# Side-chain substitutions in a minibinder against a DUF1573 domain

The starting design was a helical minibinder of 77 residues, modelled against a DUF1573 domain-containing protein from Bacteroidota.

Target sequence: MKKLLFLASFLIGINVFAQAPETPVKFEATKHSFGQVPQSIPVTTTFSFTNTSDKPVIIETATAECGCTTPEYPKTPILKGQTGAIKVTYNAASPGKFTKNVHVKVASVQQPFLLTIDGEVVPKKSK

Starting binder sequence: SSEFDRFKRRFLRDLRRILRRLRDELSEEDIRDIEEMFERLFAIPRRHGYYFDFSYDELRRILDRVLEQYIEQRRAQ

Here is the predicted structure of the unmutated complex.
């Protein structure tokens, strides 16, 4: 009987966990695989996210590891319950397998979000 | 710079006047959220080493869109 009351106290403590993270952005996916792509034909994907907070969300920047990868992000605020997207283009210039990261810095969030693309660039057929 | 500070103060003054005129359309929380949002925009570093690259007209367009969305969200409830 008294052990059930302790379990209820644990659940109250768990409620603190549910409110603690200030994670104002929820990405639908953080990884995208292009599969095989033809050399020198750029490929593009989008990483959709939702503002799950009660305040407007601002994307400060999105930074790629190399010039082969070009991120684009909304410059205007994303309002409560609305969606935004990070557009990522890979130029596919180098043949072979690739894995590239994009770091998305959201205002008021210290840790950047990590987005990853991968695939394999297939060389063009010989002339 | 002092030019940036004057620009920021001018826009925030205008913002507060606009929000005051819309106080019947916006909650106190909405007003605070909009003010904090623009203060945050002014604080964000930009990739060219300067913190700000919006013109006054661009800021007004952002404000107009934000106001439309806040007012529409309230009317939909």
């Amino acid at each position: 009987m008294k052990k059930l009351l302790f379990l209820a106290s644990f659940l109250i403590g768990i409620n603190v966990f549910a409110q603690a993270p200030e994670t104002p952005v929820k990405f639908e996916a953080t990884k995208h695989s292009f599969g095989q792509v033809p050399q020198s034909i750029p490929v593009t994907t989008t990483f959709s996210f939702t503002n799950t907070s009660d305040k407007p969300v601002i994307i400060e920047t999105a930074t790629a590891e190399c010039g082969c990868t070009t991120p684009e992000y909304p410059k205007t605020p994303i309002l409560k319950g609305q969606t935004g997207a990070i557009k990522v283009t890979y130029n596919a210039a180098s043949p072979g397998k690739f894995t590239k990261n994009v770091h998305v810095k959201v205002a008021s969030v210290q840790q950047p979000f990590l987005l990853t693309i991968d695939g394999e660039v297939v060389p063009k057929k010989s002339k | 710079s002092s030019e940036f500070d004057r620009f920021k103060r001018r826009f925030l003054r205008d913002l507060r006047r606009i929000l005051r005129r819309l106080r019947d359309e916006l909650s106190e929380e909405d007003i605070r959220d909009i003010e904090e949002m623009f203060e945050r925009l002014f604080a964000i570093p930009r990739r060219h080493g300067y913190y700000f690259d919006f013109s006054y007209d661009e800021l007004r367009r952002i404000l107009d869109r934000v106001l439309e969305q806040y007012i529409e969200q309230r009317r939909a409830q």

Two binder helices lay against a site formed largely by target loops. On helix 2, D33 made a salt bridge with target K55, while M37, L41 and I44 gathered around target I58. From helix 3, I62, Q69 and Y70 rested on target P77, L79 and P56, respectively.

All structures and binding effects described here came from computation rather than measurement. Each variant was built on, and compared with, the best design so far, called the baseline.

## 1. M37->L

The M37->L variant's predicted affinity rose far above that of the starting design. On helix 2, leucine touched the same target residues as methionine: P56, I58 and P77. The contacts alone did not explain the gain, although a branched, less flexible side chain may have fitted this nonpolar patch better. L37 entered the baseline.

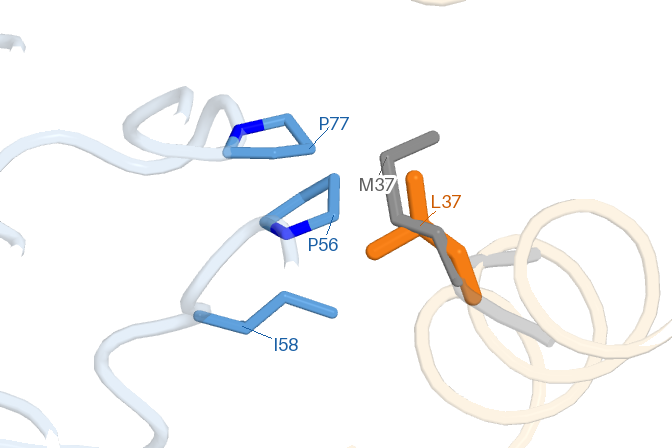
M37->L beside target P56, I58 and P77, with the old side chain gray, the new one orange and target residues blue. These views use one predicted model apiece and draw its polar contacts as dashes; a bond that most other predictions lack is treated as absent in the text.

## 2. H48->R

With H48->R installed, the design was predicted to be an inferior binder. The histidine on helix 2 had hydrogen-bonded to target E60 and lain against T61. Arginine might seem a natural partner for glutamate, but it made no lasting target contact, perhaps because it was too long for this spot. H48 was retained.

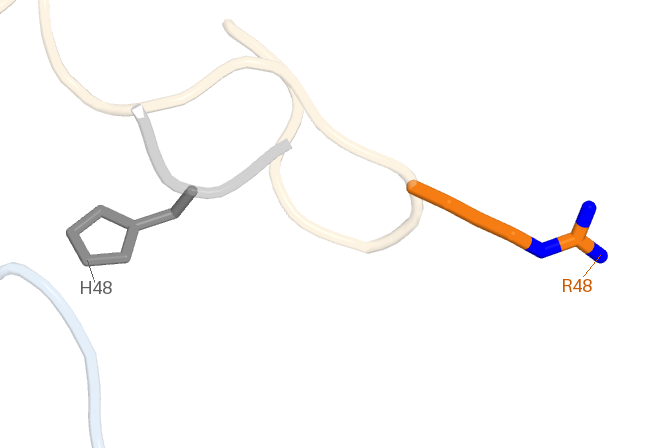
H48->R, with the old binder laid onto the new pose and no target residue near enough to be drawn.

## 3. R40->H

The R40->H variant's modelled grip on the target was about as tight as before. Both side chains only grazed target I58, A107 and S108 from helix 2, so exchanging one marginal polar contact for another apparently mattered little. The baseline kept R40.

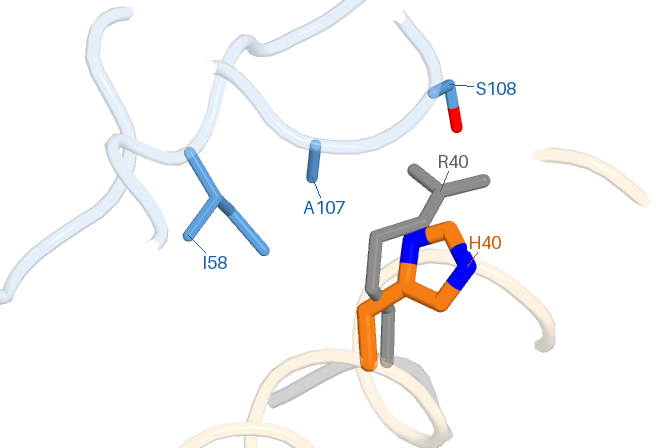
R40->H near target I58, A107 and S108.

## 4. I44->V

Computed affinity stayed about level with the baseline after I44->V. One carbon shorter, valine still met target E60 but no longer reached I58. Binder R65 also lost its contact with target L79 and its hydrogen bond to Q82. These interactions seemed dispensable, but with no gain, I44 remained.

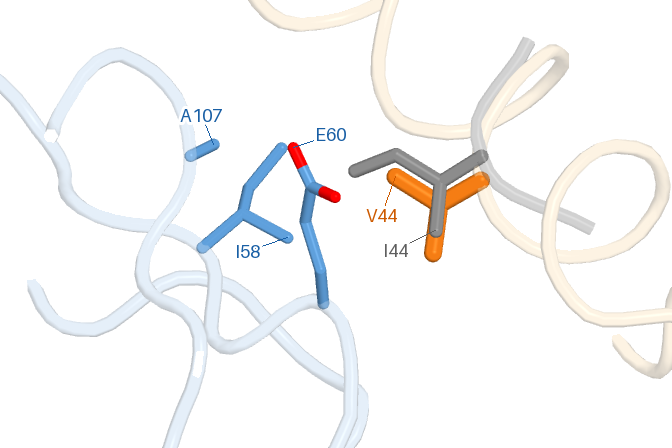
I44->V with target I58, E60 and A107.

## 5. D33->W/R40->F

With D33->W/R40->F installed, the design was expected to be a far inferior binder. Tryptophan still lay against target K55 but could not form a salt bridge, while phenylalanine settled against target I58. The two bulky rings may have fitted poorly, though their effects could not be separated. Neither was kept.

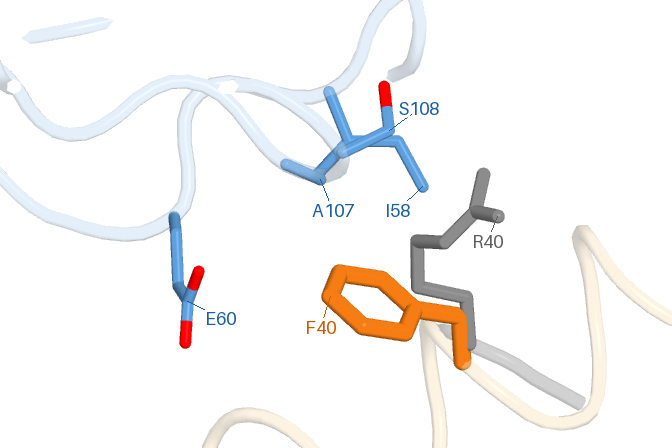
R40->F, from the double variant, with target I58, E60, A107 and S108.

## 6. R40->L

The R40->L variant's predicted grip was tighter than before. Where arginine had only skimmed the surface, leucine made firm contact with target I58. It probably extended the nonpolar cluster of binder L37, L41 and I44 around that residue. L40 joined L37 in the baseline.

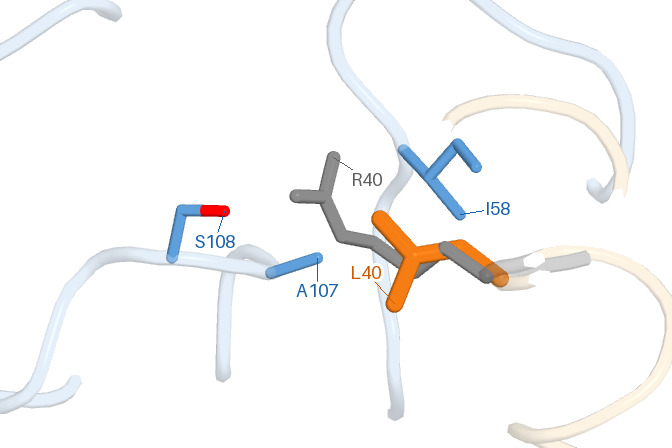
R40->L beside target I58, A107 and S108.

## 7. I44->V

With L40 now present, the I44->V variant's predicted affinity remained close to the baseline. Valine again gave up target I58 and kept E60, suggesting that the neighboring leucines covered I58 adequately. Isoleucine stayed.

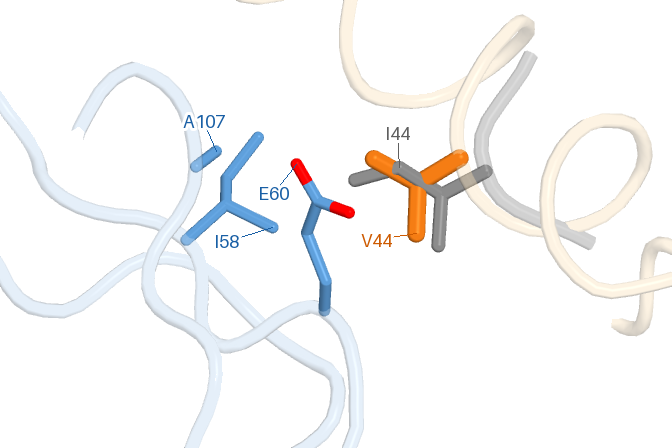
I44->V alongside target I58, E60 and A107.

## 8. D33->E

With D33->E installed, the design was modelled as a roughly equivalent binder. The longer glutamate kept the negative charge and still touched target K55, but the salt bridge disappeared. That particular bridge therefore seemed to contribute little. D33 was retained.

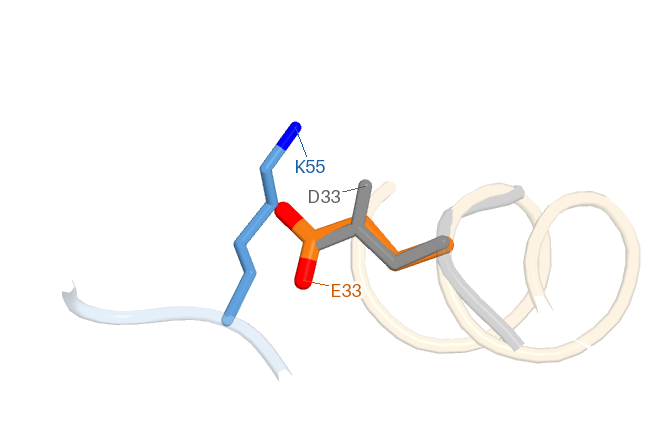
D33->E next to target K55.

## 9. D33->P/L41->S

The D33->P/L41->S variant's expected grip was far looser than before. No reliable bound arrangement emerged, so its contacts could not be read. In the baseline, D33 had paired with target K55, and L41 had covered target I58 and P77. Proline could have distorted helix 2, and the small, polar serine could have left a gap in the nonpolar cluster. Both were discarded.

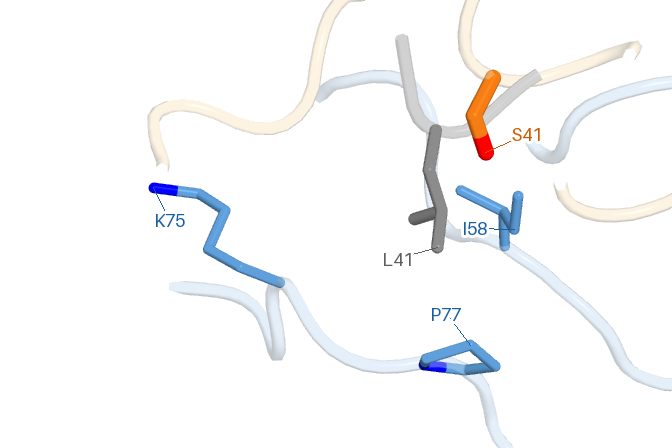
L41->S, from the double variant, with target I58, K75 and P77.

## 10. L40->F

Predicted affinity sank below the baseline with L40->F. Leucine had sat firmly against target I58, whereas phenylalanine merely brushed it. Hydrophobicity alone was evidently insufficient, and the rigid ring probably suited the space less well. L40 stayed.

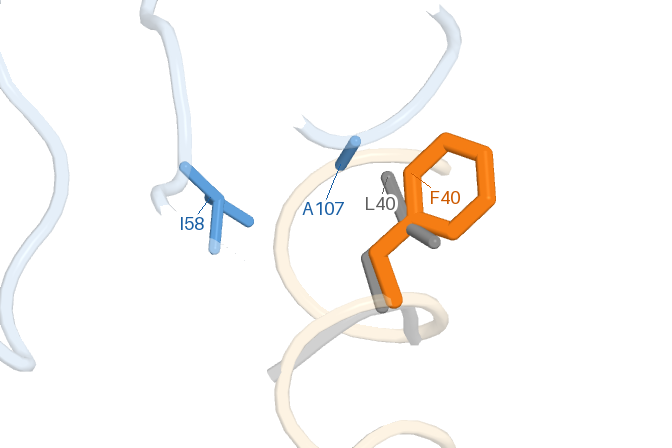
L40->F near target I58 and A107.

## 11. Q69->H

With Q69->H installed, the design was computed to be a poorer binder. Glutamine on helix 3 had touched target L79 and K80 and hydrogen-bonded to the K80 backbone. Histidine kept only the L79 contact, probably because its ring could not reproduce the reach and geometry of the amide. Q69 was retained.

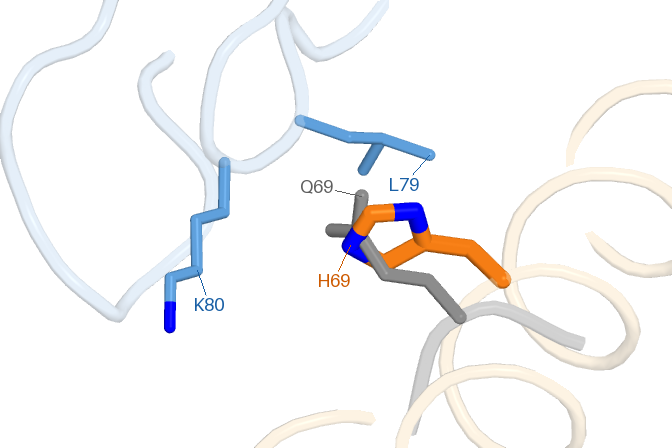
Q69->H beside target L79 and K80.

## 12. P45->M/Y50->R

The P45->M/Y50->R variant's modelled grip was tighter than before. At loop position 50, tyrosine's hydrogen bond to target T61 gave way to arginine's bonds with the target E60 backbone and Y73. Neither residue at position 45 made lasting target contact, but removing proline may have steadied helix 2. Binder L41 lost touch with target P77. Either substitution could have supplied the gain, and both entered the baseline.

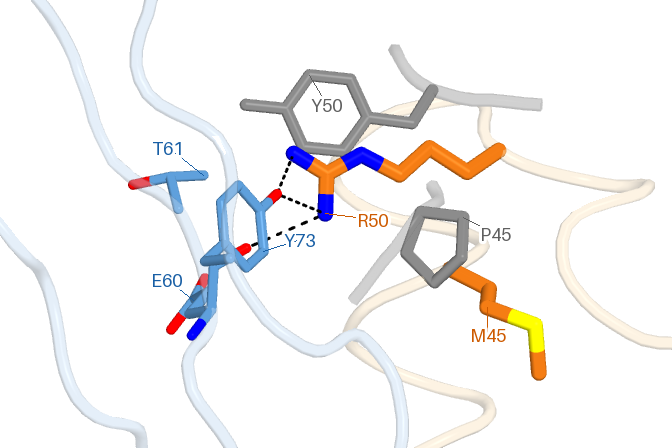
P45->M/Y50->R with target E60, T61 and Y73.

## 13. R47->K

The R47->K variant's expected affinity stayed about level with the baseline. Lysine preserved arginine's salt bridge from helix 2 to target E60, suggesting that either long, positively charged side chain could serve. R47 remained.

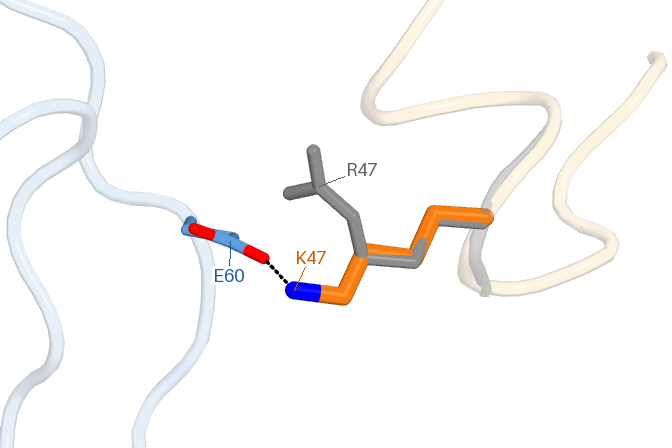
R47->K beside target E60.

## 14. L37->M/I62->F

With L37->M/I62->F installed, the design was predicted to be an inferior binder. Methionine kept target P56 and P77 but lost I58, while phenylalanine on helix 3 touched target T76 and P77, as isoleucine had. Elsewhere, the binder gained contacts with target P77, L79 and Q82 and shed others with K55, K80 and A107.

The decline agreed with the earlier preference for L37, but the effect of F62 was not isolated. Neither substitution was kept.

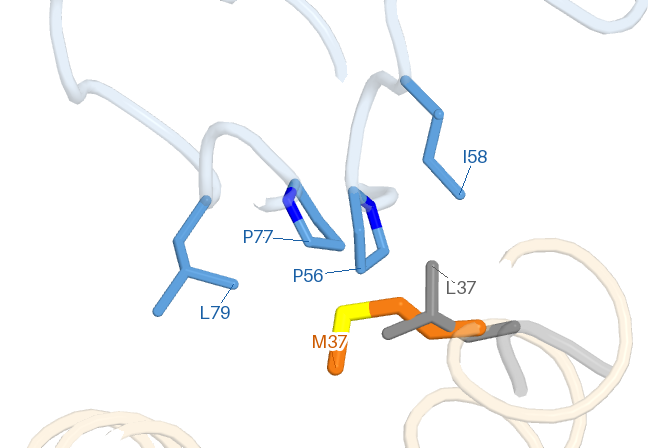
L37->M, from the double variant, with target P56, I58, P77 and L79.

## 15. L41->R/H48->Y

The L41->R/H48->Y variant's computed grip was much looser than before. Arginine still touched target I58 and added a hydrogen bond to the K75 backbone, but it brought charge into the nonpolar cluster. Tyrosine kept the hydrogen bond to target E60 and lost T61.

Binder D33 and F54 also parted from target K55 and T76, respectively, and binder Q69 lost its backbone hydrogen bond. Binder E29 came near the like-charged target D54. Either substitution might have unsettled the interface, and both were rejected.

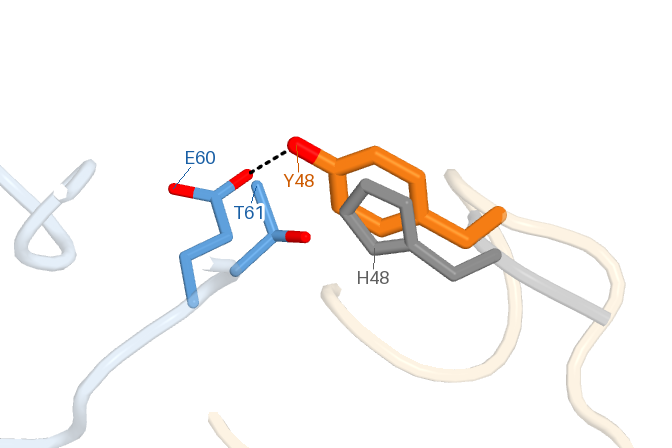
H48->Y, from the double variant, beside target E60 and T61.

## 16. I44->V

On the baseline containing M45 and R50, I44->V again left predicted affinity about level. Valine retained target E60 and lost I58, reinforcing the inference that isoleucine's extra carbon added little. I44 was kept.

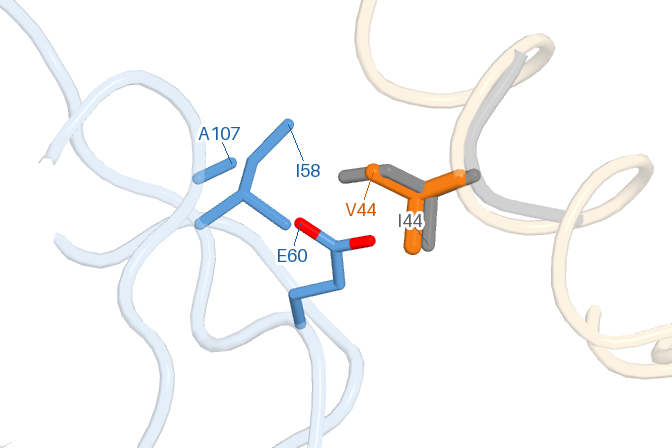
I44->V near target I58, E60 and A107.

## 17. R47->P

With R47->P installed, the design was expected to be a far poorer binder. The salt bridge to target E60 vanished, and neighboring binder H48 lost its hold on target E60 and T61. Proline lacks both a charge and a backbone NH, so it probably disturbed the local helix as well as removing the ion pair. R47 stayed.

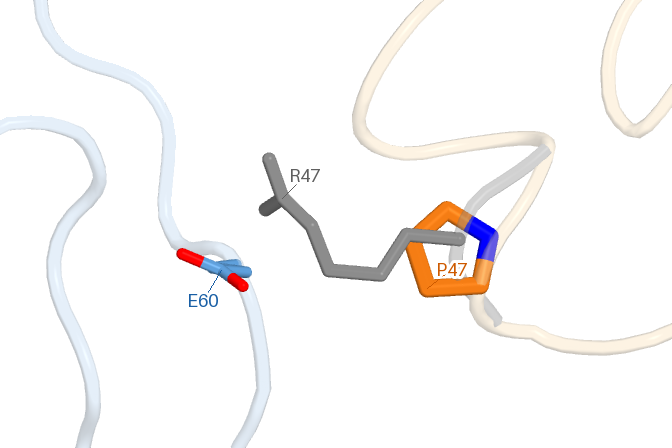
R47->P near target E60.

## The resulting design and the target's preferences

The best design carried M37->L/R40->L/P45->M/Y50->R. It had a confidently modelled interface and was predicted to bind far better than the starting design.

Final binder sequence: SSEFDRFKRRFLRDLRRILRRLRDELSEEDIRDIEELFELLFAIMRRHGRYFDFSYDELRRILDRVLEQYIEQRRAQ

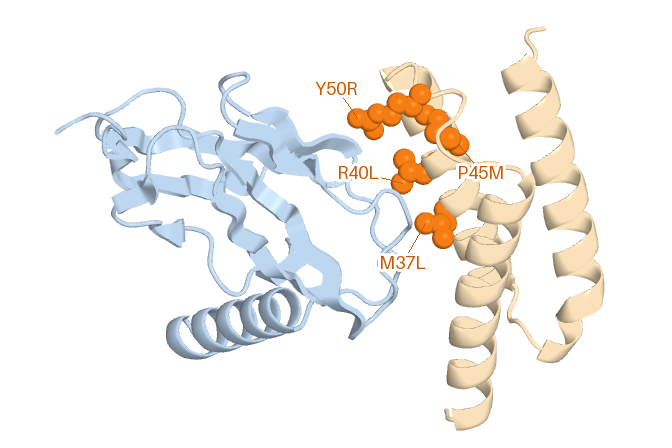
The whole final complex, with the target pale blue, the binder pale orange and side chains that differ from the start shown as orange spheres.

The predictions favored aliphatic side chains around target P56, I58 and P77. Leucine outperformed methionine at binder position 37, and both arginine and phenylalanine at 40. Position 44 accepted isoleucine or valine. L41 appeared worth preserving, although its polar replacements were tested only in double variants.

Around target E60, the predictions favored polar partners: arginine or lysine at binder position 47, histidine at 48, and arginine at 50 in combination with M45. Binder Q69 was preferred to histidine at the target K80 backbone, and either acidic residue served at position 33, opposite target K55. Binder F54, I62 and Y70 supplied further packing, though none was tested alone.

The choices to avoid, as modelled, were proline at binder position 47, a bulky ring at 40, and replacements at 48 or 69 that gave up their hydrogen bonds.